# Fitting a minibinder to a DUF317 protein

This site on a Streptomyces DUF317 domain-containing protein posed a problem of mixed chemistry. Its prolines, valines and tryptophans lay among charged residues, so a binder had to cover greasy surface without stranding charges away from water. Nothing was measured in a laboratory: structures and outcomes were all computed.

Target: MSAVTESIEQTFISPGYLAGSGDPAWVTVPLRRASGWSTAGDPLVPRVILTSPDQLAQLRIAPDPDPAEPWWSLRHAHHGDQRAWEITFDAQTPVEIIAAVTDTFTAPAPPPTASVDPYGPLRAAGWHAPRHHDGLTSPKGMSSPNGLARVDRIVDESGRSAGWVVETSVHHLPAIWRAYVDGNTPSHVTSALFGALADTAPLVRHPHRVPSLAVTHGSTSTRQVSAESVAFALRDRTTALAQRNSAWPPSAPPAPPHAPTPRRTR

Starting 72-residue binder: SLEALIEFLREQLDSEEDVQRKLKEIYEIYNSEEADLLARRRKGAGFSDEARMYIHVLYLVYLDAFEERYGR

Here is the predicted structure of the unmutated complex.
């Protein structure tokens, strides 16, 4: 027995870091609609900046035909004891991985008081340290079980952490994408990035958007899914984040409204 | 050209409701065309990643121009 429902094919791609870029709205729409980020751009330049409500963070988006240039930059200004930091992502970085960073950064809960080991999520997912070169004092990196992704720690001349490089690549081919994480990045944000990188849940793409390297070096499975569920996925994600943000209780009860506050819808 | 399209859209914006409707139409056209091409399984018919990002950037710029002109 079948119902008259519209369905479309979707391909599930694992590991997710091979899935290709995806739709940038997956990042930008929740920032605007659930977290209140504002947009600034120049209509004569293909570039936009989304700015956090407190004016301390900016997401810059600028497509560039040079594959070595990142399309995404998340910056945070110096504030209190937190030094300025930046995370950049190349064009082919899956938007779900970028979204893990921006979802964590915009979460209303206070940051953890204790530092988080950024490598924890990678170890939990079976990532391993490569063999060290004898006499090298640089920190070890981590490699994915299949060898297609790695995280390398960058150190300055004093041996202190200057940040991290994420790279996905196939042997003897140019990198698929890179991300650069400044060492001043809050450890829970860096941990969210590495957790998303290590996440074994497949990412979903239209079959015509599946990168060839995902087919040859990853695992793909094509299924029929409801066209309605695909069409509403971004709205549902945005609604869930708005609910997350409004559910965080203030330190005092909210005053009951005598007249409802107008609500933006969009 | 993209610059000409942006200027044309700005010149056609007469009211807040018209701008909101146009922004929704642009974004829905982008998503609908992409989904329709992909649903019909046409090879090579979807936008490139660079084109998709440019269209998305244009959408954000247009939305920014709307908010600047009509204030929220």
């Amino acid at each position: 027995m079948s119902a008259v429902t519209e369905s479309i094919e979707q391909t599930f791609i694992s590991p997710g870091y091979l899935a290709g870029s995806g739709d940038p709205a997956w990042v930008t729409v929740p920032l605007r609609r659930a977290s209140g980020w504002s947009t600034a751009g120049d209509p004569l330049v293909p570039r936009v900046i989304l700015t956090s409500p407190d004016q301390l963070a900016q997401l810059r988006i600028a497509p560039d035909p040079d594959p070595a240039e990142p399309w995404w930059s998340l910056r945070h200004a110096h504030h209190g004891d937190q030094r300025a930091w930046e995370i950049t992502f190349d064009a082919q970085t899956p938007v779900e991985i970028i979204a893990a960073v921006t979802d964590t950064f915009t979460a209303p809960a206070p940051p953890p008081t204790a530092s988080v080991d950024p490598y924890g999520p990678l170890r939990a997912a079976g990532w391993h340290a490569p063999r060290h070169h004898d006499g090298l004092t640089s920190p070890k990196g981590m490699s994915s079980p299949n060898g297609l992704a790695r995280v390398d720690r960058i150190v300055d001349e004093s041996g202190r952490s200057a940040g991290w490089v994420v790279e996905t690549s196939v042997h003897h081919l140019p990198a698929i994408w890179r991300a650069y994480v400044d060492g001043n990045t809050p450890s829970h944000v860096t941990s969210a990035l590495f957790g998303a990188l290590a996440d074994t849940a497949p990412l979903v793409r239209h079959p015509h958007r599946v990168p060839s390297l995902a087919v040859t070096h990853g695992s793909t499975s094509t299924r029929q899914v409801s066209a309605e569920s695909v069409a509403f996925a971004l709205r549902d994600r945005t609604t869930a984040l708005a609910q997350r943000n409004s559910a965080w209780p203030p330190s005092a009860p909210p005053a009951p409204p005598h007249a409802p506050t107008p609500r933006r819808t969009r | 050209s993209l610059e000409a399209l942006i200027e044309f859209l700005r010149e056609q914006l007469d009211s807040e409701e018209d701008v909101q409707r146009k922004l929704k139409e642009i974004y829905e056209i982008y998503n609908s065309e992409e989904a329709d091409l992909l649903a019909r399984r046409r090879k090579g018919a979807g936008f490139s990643d660079e084109a998709r990002m440019y269209i998305h950037v244009l959408y954000l710029v247009y939305l920014d121009a709307f908010e600047e002109r009509y204030g929220r």

Each mutant was made from, and compared with, the current lead, the best design up to that point. Mutated positions always belong to the binder.

## Helix 4 beside target T39

The first mutation, D to F at position 64, replaced an aspartate resting against target T39. Predicted affinity decreased. No reliable pose emerged, perhaps because the ring was too bulky.

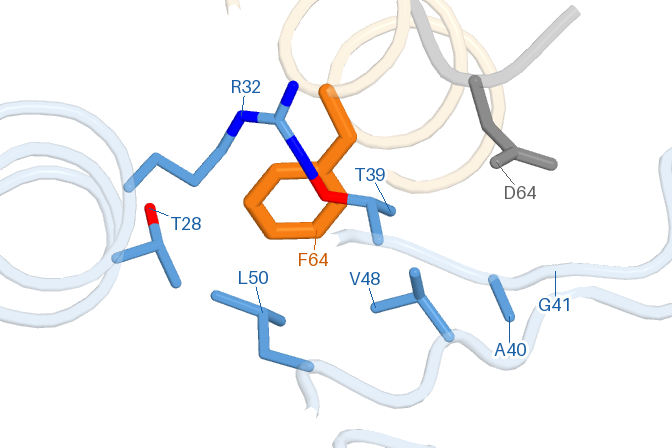
D to F at position 64, overlaid on the earlier pose, with the old side chain gray, the new one orange and target residues, including R32 and T39, blue. These views use one predicted model apiece and draw its polar contacts as dashes; the text follows the consensus of the predictions, so the two can differ.

The next mutant combined Y to W at position 27, R to N at 42 and D to L at 64. Only D64 had steadily touched the target. This combination tended to worsen modelled binding, and its placement was uncertain. Both losses could reflect a preference for polarity at 64, although the leucine was not tested alone.

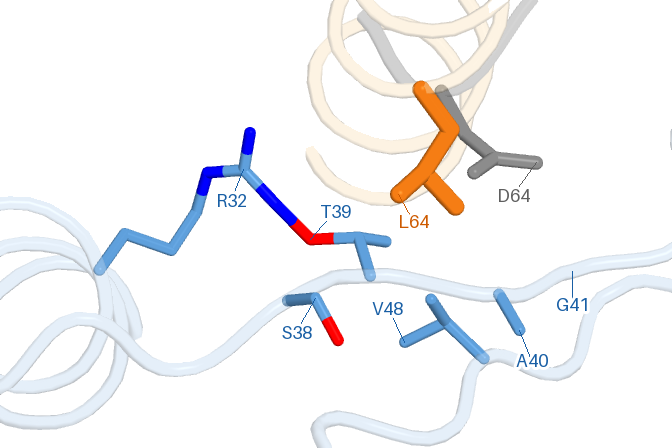
D to L at position 64, overlaid on the earlier pose near target R32 and T39.

## Helices 2 and 3

G to F at position 44 changed a helix 3 residue with no lasting target contact. The mutant was predicted to be far better able to bind and became the current lead. The pose shifted, and F44 made a backbone hydrogen bond to target R209. Binder A35 now met target L234, while binder L37 met target D23 and W26. Replacing a flexible glycine may have steadied the helix.

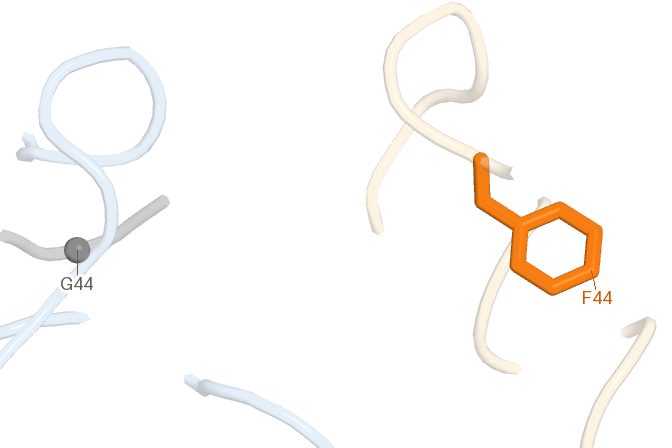
G to F at position 44, with the old binder overlaid on the new pose and no target residue close enough to draw.

N to S at position 31 altered a helix 2 residue that also lacked a steady partner. Predicted affinity increased, and the mutation was kept. Serine made no persistent contact either, so the contacts did not explain the gain.

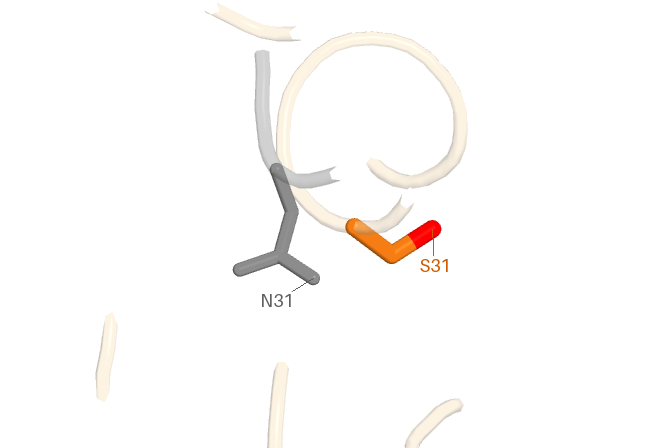
N to S at position 31, with no target residue within drawing range.

## Helix 4 beside target T28

H to L at position 56 removed a histidine that lay against target P24, A25 and T28 and hydrogen-bonded to T28. Modelled binding worsened sharply, with no dependable pose. Leucine's side chain cannot form that bond, a likely reason for the loss.

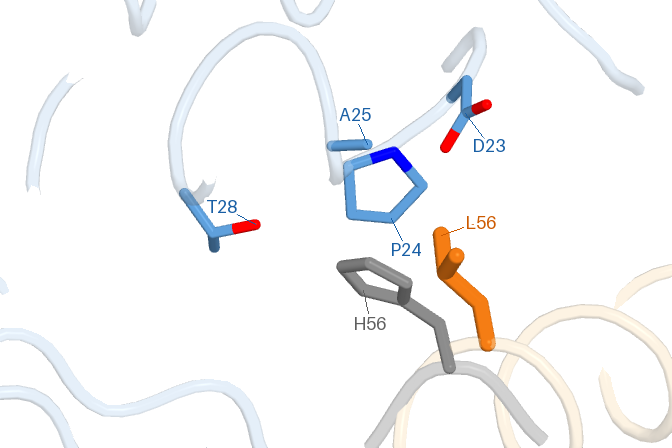
H to L at position 56, near target P24, A25 and T28.

## The loop, helix 3 and the target's arginines

One mutant joined E to V at position 34, D to L at 36 and L to F at 63. Binder E34 had touched target V29 and formed salt bridges with target R32 and R33. Binder D36 had met target A231, and L63 had grazed target R32. The mutant was expected to be far less able to bind. In its shifted pose, F63 leaned on target R32, but neither mutated loop residue kept a steady contact. Losing the loop's acids may have outweighed new salt bridges elsewhere.

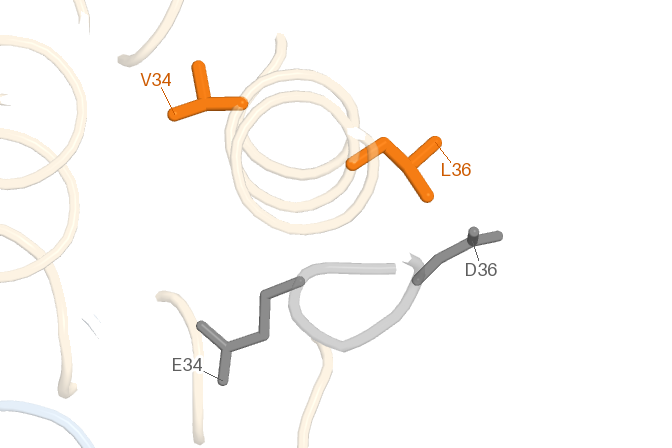
E to V at position 34 and D to L at 36, with the old binder overlaid on the new pose and no target residue near enough to draw.

Next came R to E at position 41, R to N at 52 and Y to K at 54. Binder R41 had contacted target Q10 and H206, R52 had bonded to the backbone of target G22 while sitting against target R209, and Y54 had covered target P46 and P63. Predicted affinity increased greatly, and all three mutations were carried forward.

E41 lay against target H206, hydrogen-bonded to target H208 and formed a salt bridge with target R209. N52 only brushed that arginine, and K54 retained target P63. Trading repulsion for attraction near target R209 probably helped, though the individual contributions were not separated here.

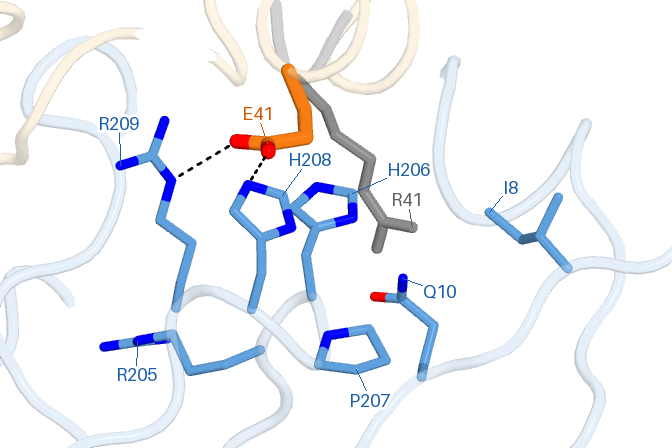
R to E at position 41, near target H206, H208 and R209.

## Helix 4 across the target's strands

L to I at position 60 reshaped a residue that touched target T28, R32 and V48 and made a backbone hydrogen bond to target T39. Computed binding worsened greatly. Isoleucine kept only target T28 and V48, suggesting that shape mattered as well as greasiness: it matches leucine in size but branches closer to the backbone.

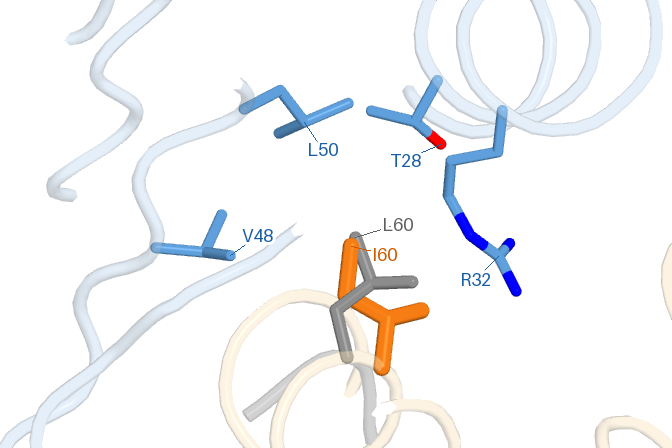
L to I at position 60, near target T28, R32 and V48.

Another mutant carried E to D at position 34, R to K at 40 and V to I at 57. In the current lead, E34 touched target F232 and paired with target R235, R40 paired with target D23, and V57 sat among target P46, R47, V48 and I61. The mutant was predicted to be about as able to bind and was not adopted. Both salt bridges survived and I57 also reached target P63, so similar chemistry apparently sufficed.

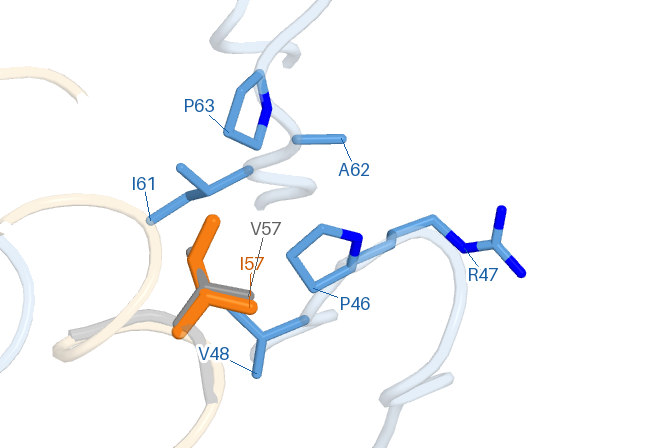
V to I at position 57, near target P46, V48, I61 and P63.

E to L at position 50, L to S at 60 and V to I at 61 came together. Alongside L60 and its contacts, E50 had touched target W71, and V61 had touched target G41, P43 and V48. Predicted affinity fell steeply, and the binder could not be placed reliably. Lost packing at 60 was one plausible cause.

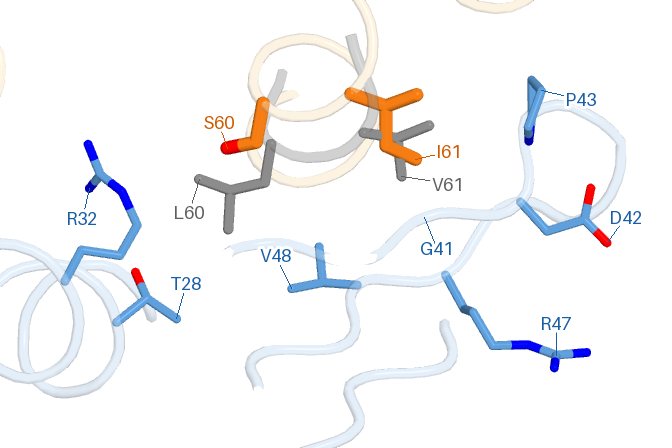
V to I at position 61 and L to S at 60, near target T28, P43 and V48.

## Helix 3 beside target H208 and R209

E to D at position 34, E to R at 41 and L to S at 60 altered the partners of target R235, R209 and V48, respectively. Modelled binding became much worse. D34 had no steady contact, S60 scarcely reached target T39 and V48, and R41 bonded to target Q10 but approached the positive target R205. Repulsion and poorer packing may both have contributed.

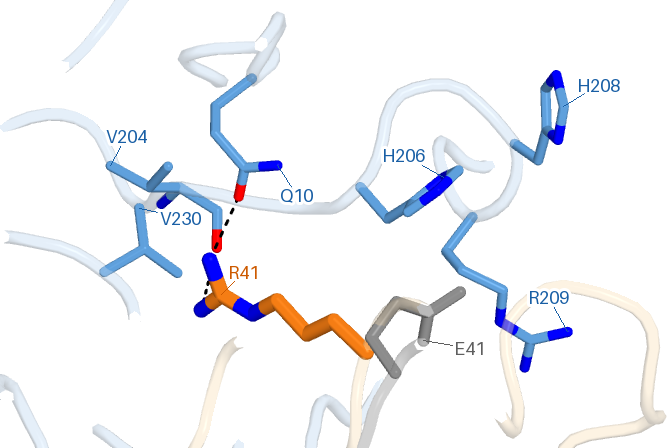
E to R at position 41, near target Q10, H206 and R209.

E to L at position 41, alone, removed the acid that bonded to target H208 and R209. The binder was expected to be far less able to bind. Leucine kept only target H206, supporting the inference that glutamate's charge and hydrogen bonding mattered.

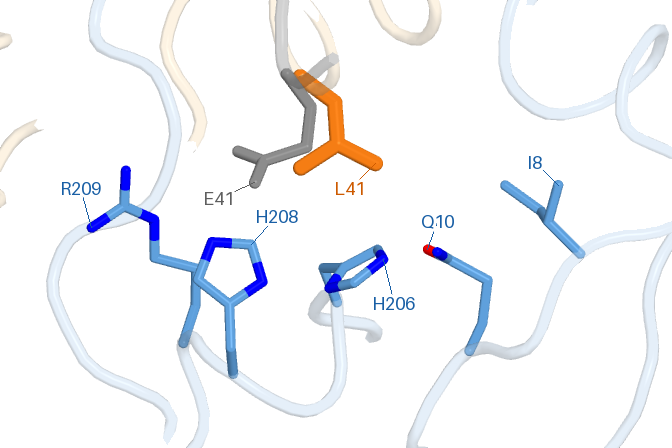
E to L at position 41, near target H206, H208 and R209.

## The loop and its neighbors

A to D at position 35 replaced an alanine tucked against target L234 and R235. Predicted affinity decreased greatly. Aspartate kept both contacts and added a salt bridge to target R33, but binder E34 left target F232 and R235 for its earlier partners. The added charge may have unsettled the loop.

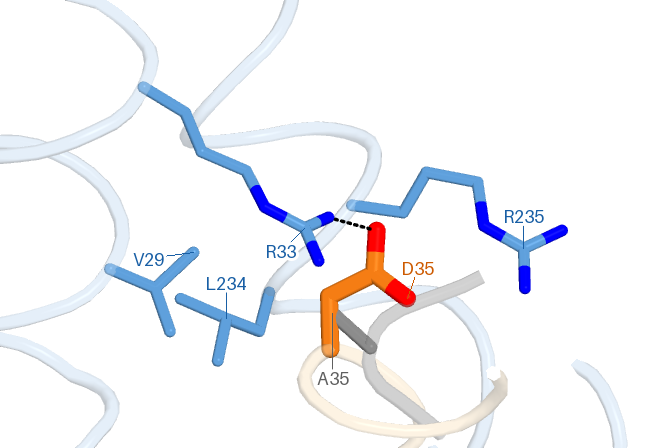
A to D at position 35, near target R33, L234 and R235.

E to D at position 34, now alone, shortened the acid facing target F232 and R235. It tended to leave modelled binding unchanged, and the current lead stayed. Both contacts persisted, suggesting that either length could serve.

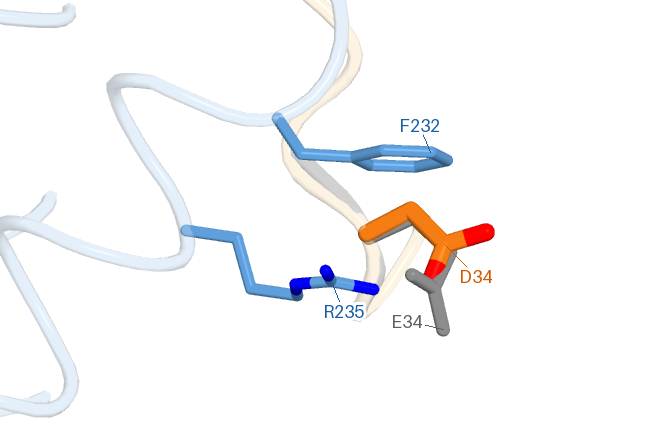
E to D at position 34, near target F232 and R235.

A to Q at position 35, H to N at 56 and L to F at 60 changed the alanine beside target L234 and both residues touching target T28. The mutant was predicted to be less able to bind. Q35 hydrogen-bonded to target T238, but N56 kept only target P24, and F60 only target T39 and V48. Uncovering target T28 may have contributed.

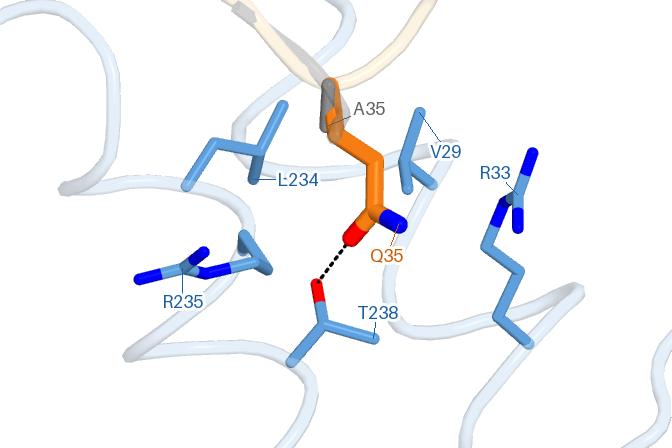
A to Q at position 35, near target R33, R235 and T238.

E to K at position 33 accompanied L to H at 37 and M to E at 53. Binder E33 had made a backbone hydrogen bond to target R33, L37 had touched target D23, W26, A231 and L234, and M53 had nestled among target P24, I61, P63, W71 and W72. Predicted affinity dropped sharply, leaving no trustworthy pose. Burying a charge at 53 was a plausible, but unisolated, cause.

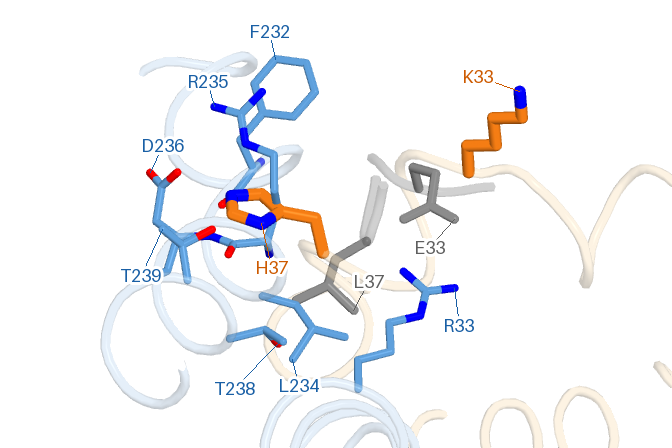
L to H at position 37 and E to K at 33, overlaid on the earlier pose near target R33, L234 and R235.

R to K at position 42 exchanged the base paired with target E6. Modelled binding worsened. Lysine held no steady contact, perhaps because it lacked arginine's reach.

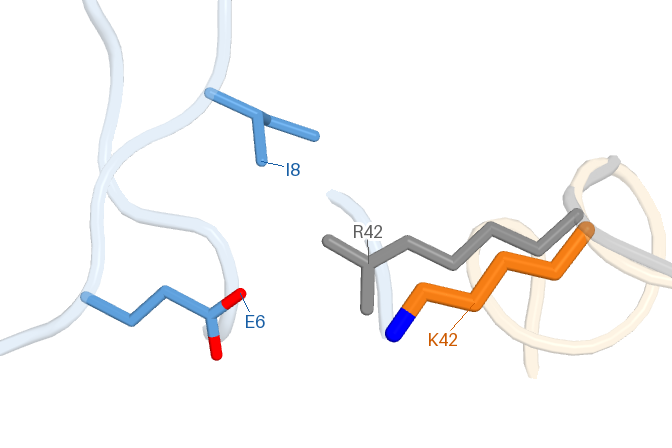
R to K at position 42, near target E6 and I8.

## The whole interface

The best design carried N to S at position 31, R to E at 41, G to F at 44, R to N at 52 and Y to K at 54. Its interface was confidently modelled, and its predicted binding far exceeded the start's.

Final binder: SLEALIEFLREQLDSEEDVQRKLKEIYEIYSSEEADLLARERKFAGFSDEANMKIHVLYLVYLDAFEERYGR

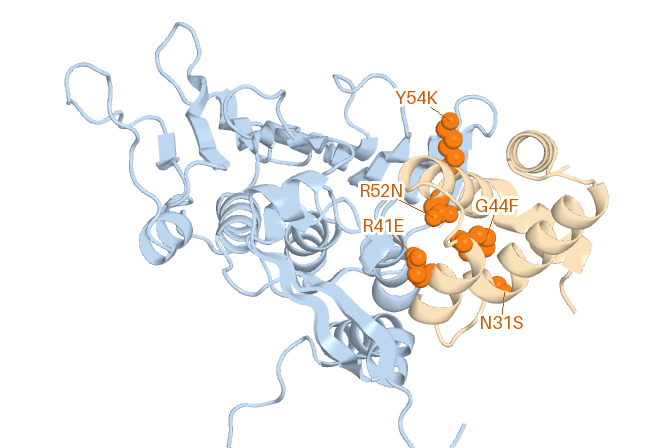
The final complex, with the target pale blue, the binder pale orange and side chains differing from the start as orange spheres.

The predictions favored a hydrophobic face on binder helix 4, built from M53, V57, L60 and V61, with leucine specifically at 60 and H56 hydrogen-bonding to target T28. On helix 3, they favored glutamate at 41 for target H208 and R209, arginine at 42 for target E6, and phenylalanine over glycine at 44, with L37 supplying packing. In and near the loop, they favored serine at 31, either acid at 34 and a small alanine at 35. They argued against aspartate at 35, leucine at 41 or 56 and, less certainly, a greasy residue at 64, a charge at 53 or a positive side chain beside target R209.